Designing a nanobody against a DUF2314 domain-containing protein

The starting design is a 119-residue nanobody (VHH) with no dependable predicted position on its target, a DUF2314 domain-containing protein from Pseudomonadota. All structures and binding effects here are computed estimates that experiments would have to confirm.

Target sequence: MMKFALMLLPLFSGLSYAAEKIADKHQMVNVQDKNMAMAMEKARSTLDSFLAMSRNPPAGATGFKLKVMMSDDNGVEHFWMSPFKEVNSGFAGILANEPKVVKSVEWGKFYVFKREQISDWGYERDGKQMGSFTVCALFKSMPKDEVARYKKDYGFTCES

Starting nanobody: EVQLVESGGGVVQPGGSLRLSCAASGSISSSDAMAWYRQAPGKQRELVALIASRGKTTSADSVKGRFTISRVNAKDTVYLQMNSLRPEDTALYYCYMIKPVRIFPLDYWGQGTLVTVSS

Predicted structure:
Amino acid sequence: MMKFALMLLPLFSGLSYAAEKIADKHQMVNVQDKNMAMAMEKARSTLDSFLAMSRNPPAGATGFKLKVMMSDDNGVEHFWMSPFKEVNSGFAGILANEPKVVKSVEWGKFYVFKREQISDWGYERDGKQMGSFTVCALFKSMPKDEVARYKKDYGFTCES
Amino acid sequence: EVQLVESGGGVVQPGGSLRLSCAASGSISSSDAMAWYRQAPGKQRELVALIASRGKTTSADSVKGRFTISRVNAKDTVYLQMNSLRPEDTALYYCYMIKPVRIFPLDYWGQGTLVTVSS
Repeated sequence: MMKFALMLLPLFSGLSYAAEKIADKHQMVNVQDKNMAMAMEKARSTLDSFLAMSRNPPAGATGFKLKVMMSDDNGVEHFWMSPFKEVNSGFAGILANEPKVVKSVEWGKFYVFKREQISDWGYERDGKQMGSFTVCALFKSMPKDEVARYKKDYGFTCES
Repeated sequence: EVQLVESGGGVVQPGGSLRLSCAASGSISSSDAMAWYRQAPGKQRELVALIASRGKTTSADSVKGRFTISRVNAKDTVYLQMNSLRPEDTALYYCYMIKPVRIFPLDYWGQGTLVTVSS
């Protein structure tokens, strides 16, 4: 009890300071958080149509991928899984981003995940990026010249 | 934008060896992941071996100990050394790259090189 209480006292001081920094960031990120939440909702609500398409791809459709929320003691991070496969208990896919926050996963390894962890989907058809709603949400907070380059180089249209 | 061209496929007897090469048209960064996939007739495409951004490799259980993936970034090339080949290794072998664009991975496929293992 007493040793845990001493450890909590520094945490309370750190929590007060961290809470002020979090509040400042929360103001700056509020609009971005709303855009991201809407994008994830759009992805989840259209996921079944995407999965049906991934099982019977139309001509010219490639690069079927899922975005998956994962977490550990370091935080929460979303990863693209490409390629992926449907399995008994959900999905399996290859983690296709370098981890920056979640340290318990590795780029290029297989992971099993549940539908509830899916936050986006995407594929390419005839040079255009389909889905990827969370990428288009991120564009709203990025420099315009960088967004223009992504749209030109990778075929993002981001039509709403 | 990135083109991947495989070579080194051919016909080989069981127990033989082949070395596949995959040349990239653009620079391979140390941050890119590279892989070999294969697809046998009537089957789904499957991962054979992967080399991650920091050089860590992973192989499918069916080829572990027989196939080795490697990369030479200065040559923009990835290799698959295939030893102790078996008839079930007969497949079209594809080079695959994941480029970690800041907010969005891009994946690229080669056209494939055919490996046939038969007597």

Numbering runs sequentially along each chain rather than following an antibody scheme. Substitutions are always in the nanobody, and each candidate is built from and compared with the parent sequence, the best design so far.

1. Asp32Asn/Pro100Asp/Pro105Phe changes one CDR1 residue and two CDR3 prolines, none with reliable contacts. The predicted interface is far more stable, and this becomes the parent sequence. Phe105 rests against the target's Lys65, Trp80, Ser82 and Ala96. Asp100 hydrogen-bonds to target Asn97 and the Glu98 backbone, despite the nearby negative charge, and lies against Trp107, which Asn32 grazes. Removing prolines may free the loop to fit, but the three contributions cannot be separated.

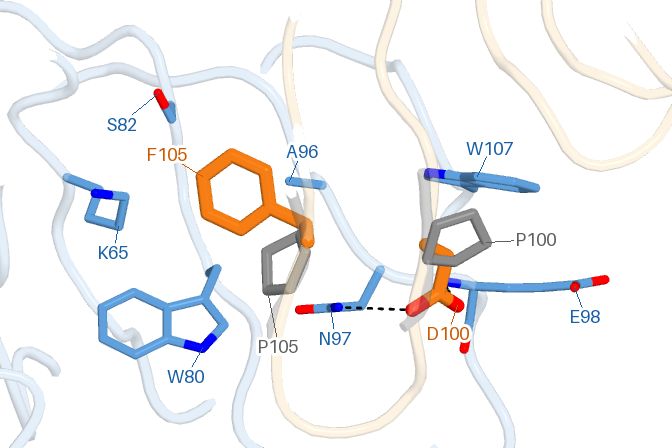
Pro105Phe and Pro100Asp near target Trp80, Asn97 and Trp107, with old side chains gray, new ones orange and target residues blue. Here and below, any dashes link polar atoms that lie close in one sampled model; the text follows the consensus of the predictions, so the two can differ.

2. Val101Asn alters a CDR3 residue that leans on target Tyr154 and hydrogen-bonds through its backbone to Tyr150. Predicted binding deteriorates, so the parent sequence stays. Asn101 keeps the hydrogen bond but rests on target Tyr150 instead of Tyr154. A polar amide probably suits this aromatic surface less well than valine does.

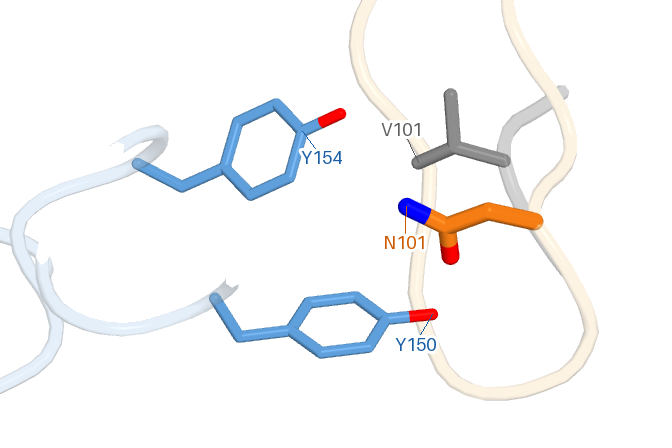
Val101Asn beside target Tyr150 and Tyr154.

3. Asp100Gln/Phe104Leu replaces the aspartate bonded to target Asn97 and Glu98, and a CDR3 ring lying against target Lys65, Trp80, Gln129 and Phe156. The variant is expected to be a much weaker binder and is dropped. It has no reliable placement. Glutamine may be too long for the hydrogen bonds, or leucine may cover too little of the ring's site.

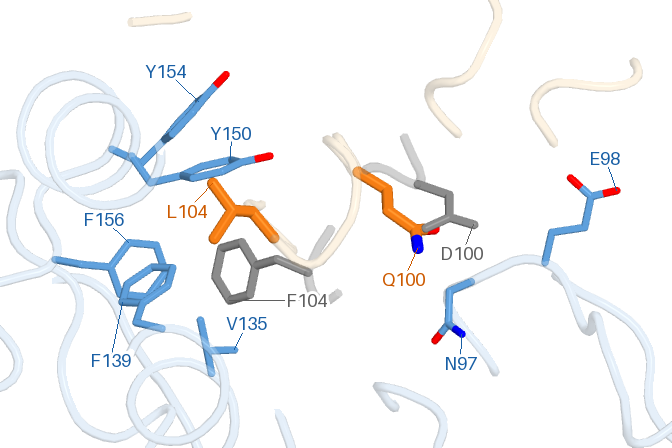
Phe104Leu and Asp100Gln with target Asn97, Glu98, Tyr154 and Phe156.

4. Ile103Asn changes a CDR3 side chain nestled among the target's Leu138, Phe139, Met142 and Tyr150, with its backbone bonded to Trp80. In simulations, the variant binds far less favorably and is discarded. This single change leaves no convincing docking position. Asparagine is close to isoleucine in size, so the likely cost is placing a polar group in a hydrophobic pocket.

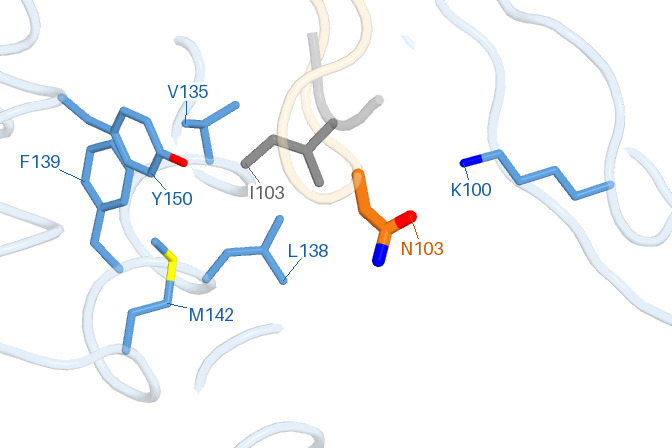
Ile103Asn among target Leu138, Phe139, Met142 and Tyr150.

5. Val101Asn/Arg102Lys/Ile103Asp alters the valine on target Tyr154, an arginine forming a salt bridge with target Glu146, and the pocket isoleucine. Engagement likely fades sharply, and the parent sequence stands. No firm pose emerges. Burying a charge at 103 is the leading suspect, although Val101Asn is already unfavorable alone and the lysine's effect is unknown.

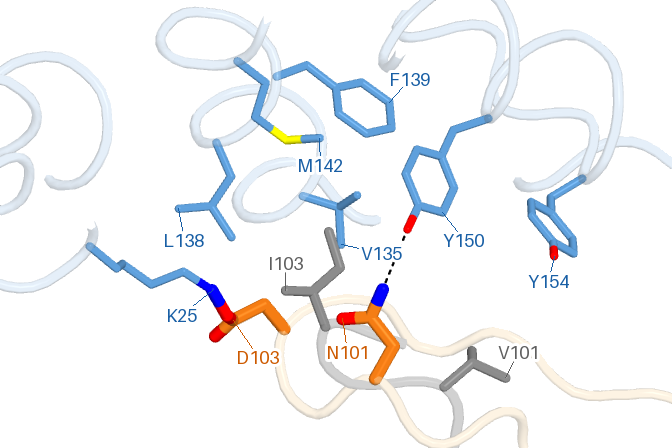
Ile103Asp and Val101Asn near target Phe139, Met142, Tyr150 and Tyr154.

6. Ser53Gly/Tyr96Asp/Arg102Tyr changes a CDR2 serine without lasting contacts, a CDR3 tyrosine hydrogen-bonded to the target's Ser82 backbone, and the arginine paired with target Glu146. The interface is plausibly much less stable, so none is kept. The placement becomes uncertain. Aspartate probably cannot match the tyrosine's reach, but either accompanying change could also be responsible.

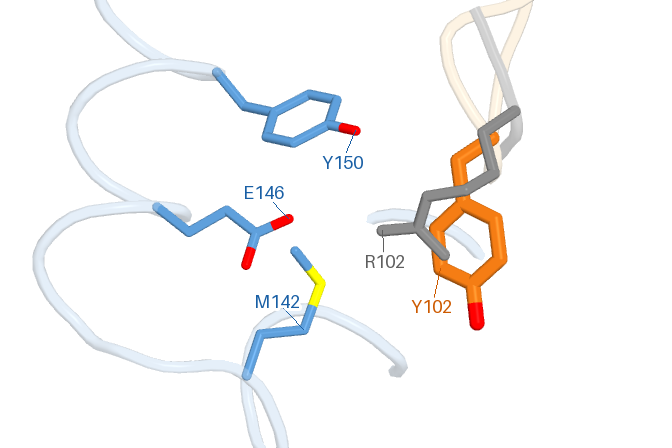
Arg102Tyr near target Met142, Glu146 and Tyr150.

7. Lys56Met/Arg102Thr replaces two salt-bridging residues, Lys56 in CDR2 paired with target Glu106 and Arg102 paired with target Glu146. Predicted binding improves, giving a new parent sequence. Met56 lies against target Lys109, while Thr102 only brushes Asn97, Lys100 and Tyr150. Nanobody Ala52 also settles onto target Glu106, Gly108 and Lys109. Exposed salt bridges often contribute little because water competes for the charges, and closer CDR2 packing may outweigh their loss.

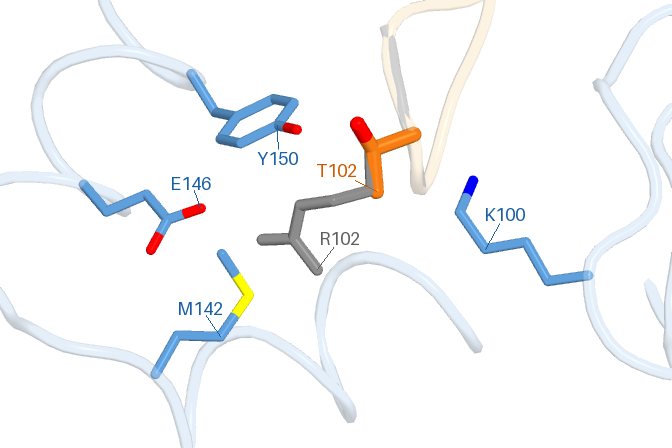
Arg102Thr with target Lys100, Glu146 and Tyr150.

8. Ala33Lys/Tyr96Asn changes a CDR1 alanine resting on target Trp107 and Gly108, and the tyrosine that now touches target Pro83 as well as Ser82. The variant is predicted to be a far weaker binder and is set aside. It finds no trustworthy position. Lysine may crowd the space that alanine fits, while asparagine gives up the tyrosine's ring and length.

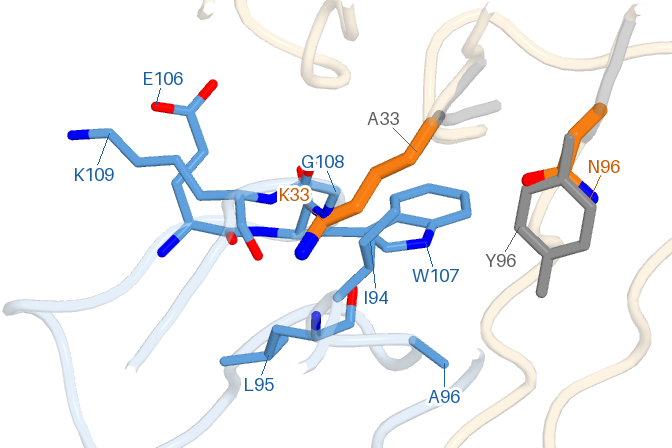
Ala33Lys and Tyr96Asn, laid onto the earlier design's pose, with target Ile94, Trp107 and Gly108.

9. Ser31Asn/Val101Ser alters a CDR1 serine that skims target Trp107 and the valine against target Tyr154. The simulated variant binds much less favorably, leaving the parent sequence in place. Its contacts cannot be assigned with confidence. A second polar replacement at 101 fits a preference for a nonpolar side chain there, though Ser31Asn may share the blame.

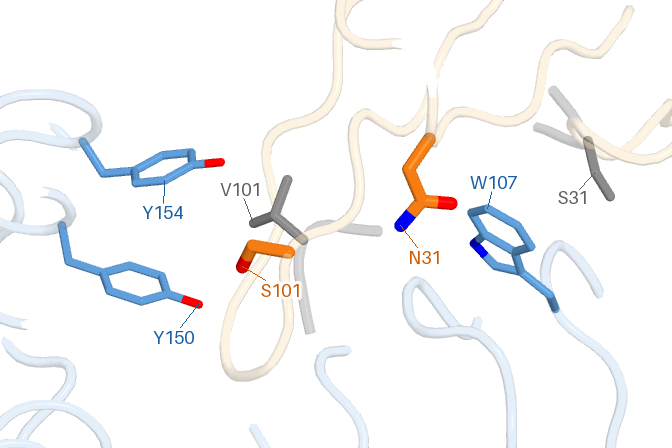
Val101Ser and Ser31Asn with target Trp107, Tyr150 and Tyr154.

10. Tyr96Arg/Leu106Ile changes the tyrosine at target Ser82 and Pro83, and a CDR3 leucine touching target Tyr154. Engagement likely weakens greatly, and the pair is rejected. Arg96 hydrogen-bonds to target Ser82 but loses Pro83, while Ile106 still meets Tyr154. Nanobody Leu47 and Leu50 gain contacts with target Ile94 and Gly108, respectively, yet Ala52 loses its packing. Hydrogen bonding at 96 may not compensate for the missing ring and altered CDR2 fit.

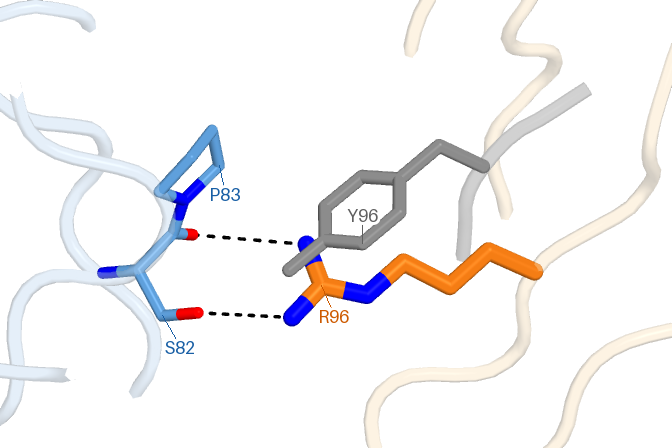
Tyr96Arg beside target Ser82 and Pro83.

11. Thr58Ser removes a methyl group from a CDR2 residue with no persistent target contact. The modelled interface is much less stable, so the parent sequence remains. Ser58 barely reaches target Lys109, while nanobody Tyr37 loses target Pro83 and Ala52 loses target Glu106 and Gly108. These losses suggest a shifted pose, but the local contacts do not explain so large an effect.

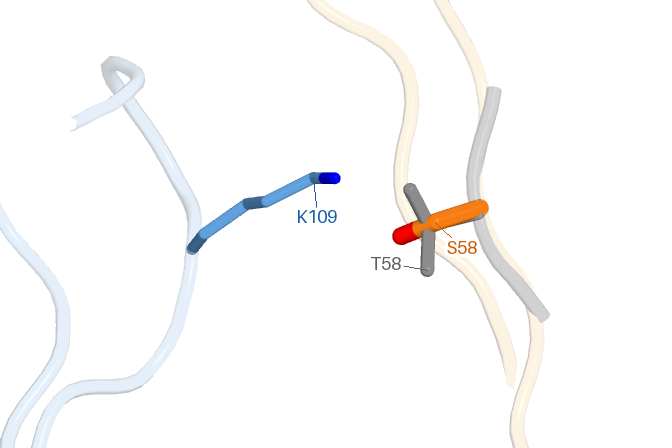
Thr58Ser near target Lys109, with the old binder laid onto the new pose.

12. Leu50Glu/Phe105Leu replaces a CDR2 leucine touching target Ile94 and the ring against target Lys65, Trp80, Ser82 and Ala96. Computed binding deteriorates steeply, and neither change is retained. There is no well-defined pose. A charge beside a hydrophobic target residue and reduced coverage at 105 are both plausible causes.

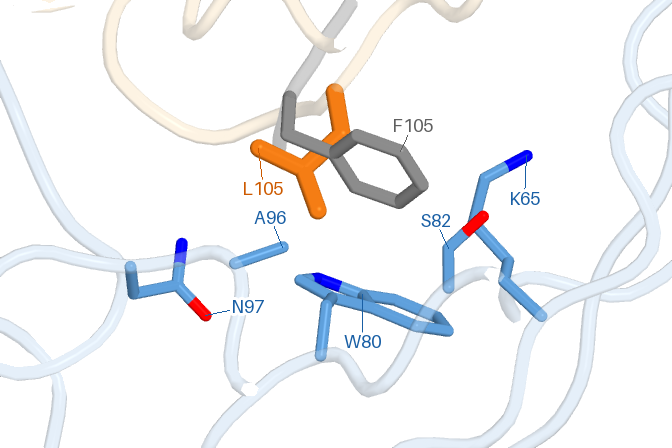
Phe105Leu with target Lys65, Trp80, Ser82 and Ala96.

13. Ala33Pro/Thr58Ser/Phe104Tyr changes the alanine on target Trp107 and Gly108, the noncontacting threonine, and the ring against target Lys65, Trp80, Gln129 and Phe156. The variant is predicted to be the stronger binder and becomes the parent sequence. Pro33 keeps alanine's contacts, and Ser58 has no lasting partner. Tyr104 preserves the ring's packing and its backbone bond to target Asn97, while adding hydrogen bonds to Lys65 and Gln129. The new hydroxyl is an attractive explanation, though it is not tested alone. Thr58Ser, costly by itself, is carried along in this combination.

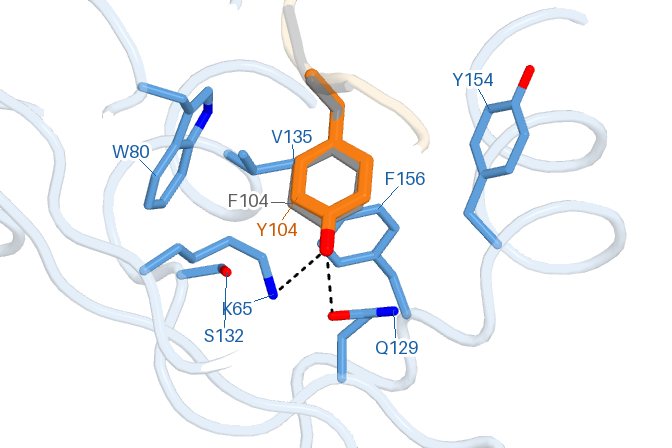
Phe104Tyr among target Lys65, Trp80, Gln129 and Phe156.

14. Pro33Val/Gly55Arg/Ile98Phe alters the proline on target Trp107 and Gly108, a CDR2 glycine grazing target Glu106, and a CDR3 isoleucine against target Ile94, Ala96 and Trp107. In simulations, binding is far less favorable, and the candidate is dropped. No dependable arrangement is found. The bulkier side chains may crowd a close fit, or losing proline and glycine may reshape the loops.

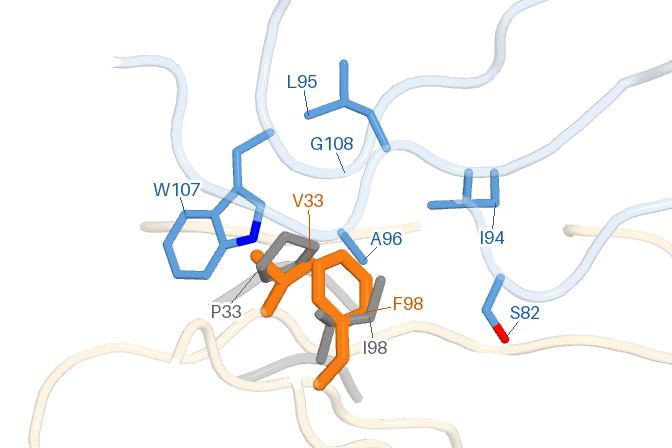
Ile98Phe and Pro33Val near target Ile94, Ala96, Trp107 and Gly108.

15. Asn32Val/Asp100Tyr/Tyr104Trp replaces the asparagine brushing target Trp107 and two hydrogen-bonding residues, Asp100 at target Asn97 and Glu98 and Tyr104 at target Lys65 and Gln129. Engagement likely falls steeply, so the parent sequence is unchanged. Val32 and Tyr100 press against target Trp107, and Trp104 extends to Val135 and Tyr154. However, the hydrogen bonds at 100 and 104 vanish, and nanobody Ile103 loses target Leu138. Extra nonpolar contact apparently cannot replace these specific interactions.

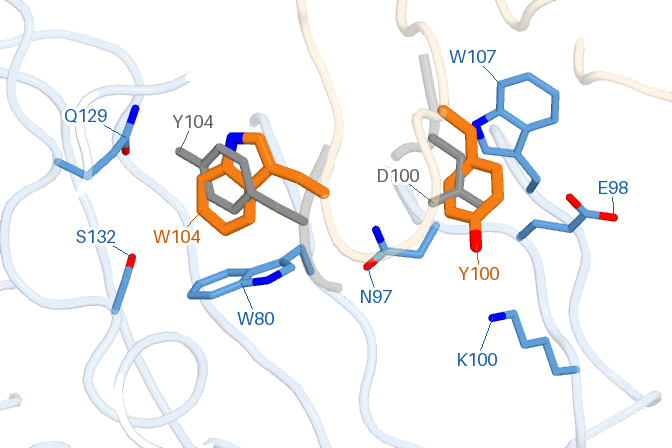
Tyr104Trp and Asp100Tyr with target Trp80, Asn97, Trp107 and Gln129.

16. Met34Phe changes a CDR1 residue that makes no sustained contact with the target. The interface is plausibly more stable, and the substitution is kept. Phe34 makes no such contact either, but nanobody Leu50 gains packing on target Lys109 and Phe110, and Ser53 gains a backbone hydrogen bond to target Glu106. This position usually faces the nanobody's core, so the ring may act indirectly by repositioning CDR2.

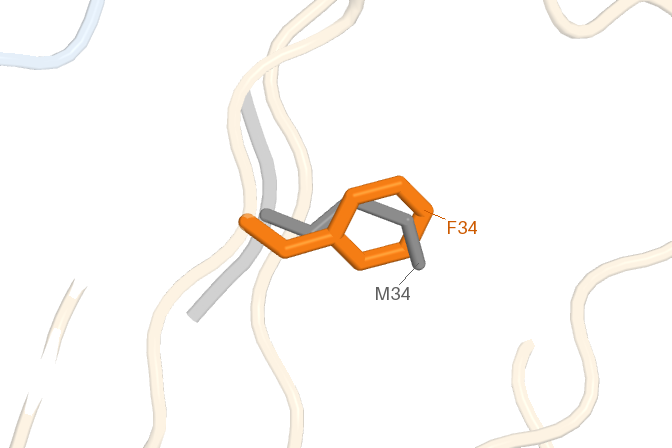
Met34Phe, with no target residue close enough to be drawn.

Candidate 16 is the best design overall, with a confidently modelled interface and far better predicted binding than the start. It carries Asp32Asn/Ala33Pro/Met34Phe/Lys56Met/Thr58Ser/Pro100Asp/Arg102Thr/Phe104Tyr/Pro105Phe.

Final nanobody: EVQLVESGGGVVQPGGSLRLSCAASGSISSSNPFAWYRQAPGKQRELVALIASRGMTSSADSVKGRFTISRVNAKDTVYLQMNSLRPEDTALYYCYMIKDVTIYFLDYWGQGTLVTVSS

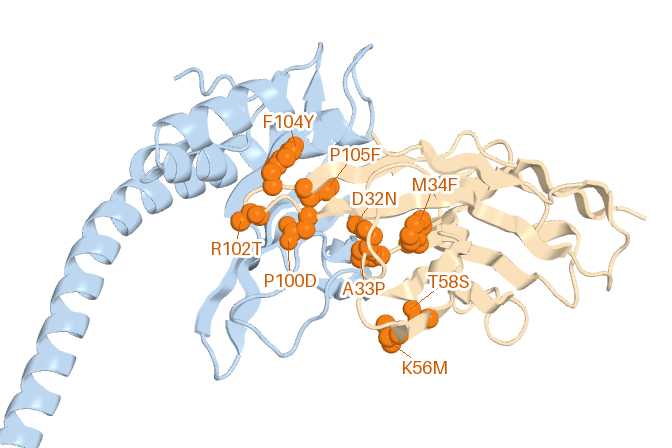
The whole final complex, with the target pale blue, the nanobody pale orange and side chains that differ from the start shown as orange spheres.

Against this target, the predictions favor a CDR3 that combines hydrophobic packing with well-placed hydrogen bonds. The clearest preferences, each from a single substitution, are for nonpolar Ile103 in the pocket of target Leu138, Phe139, Met142 and Tyr150, and for Val101 against target Tyr154. Combined substitutions suggest keeping Tyr104 to reach target Lys65 and Gln129, Phe105 against target Trp80, Tyr96 at target Ser82 and Pro83, and a short hydrogen-bond acceptor such as Asp100 at target Asn97.

The models also favor a close fit along the target from Glu106 to Phe110, supplied by compact Pro33 and Ala52, nonpolar Leu50 and Met56, and hydrogen-bonding Ser53, perhaps supported from behind by Phe34. The salt bridges from nanobody positions 56 and 102 appear dispensable. The changes to avoid, as far as the predictions show, are polar or charged side chains at 101 and 103, loss of the rings at 96, 104 and 105, and bulk that crowds positions 33 and 98 or displaces the hydrogen bonds at 100 and 104.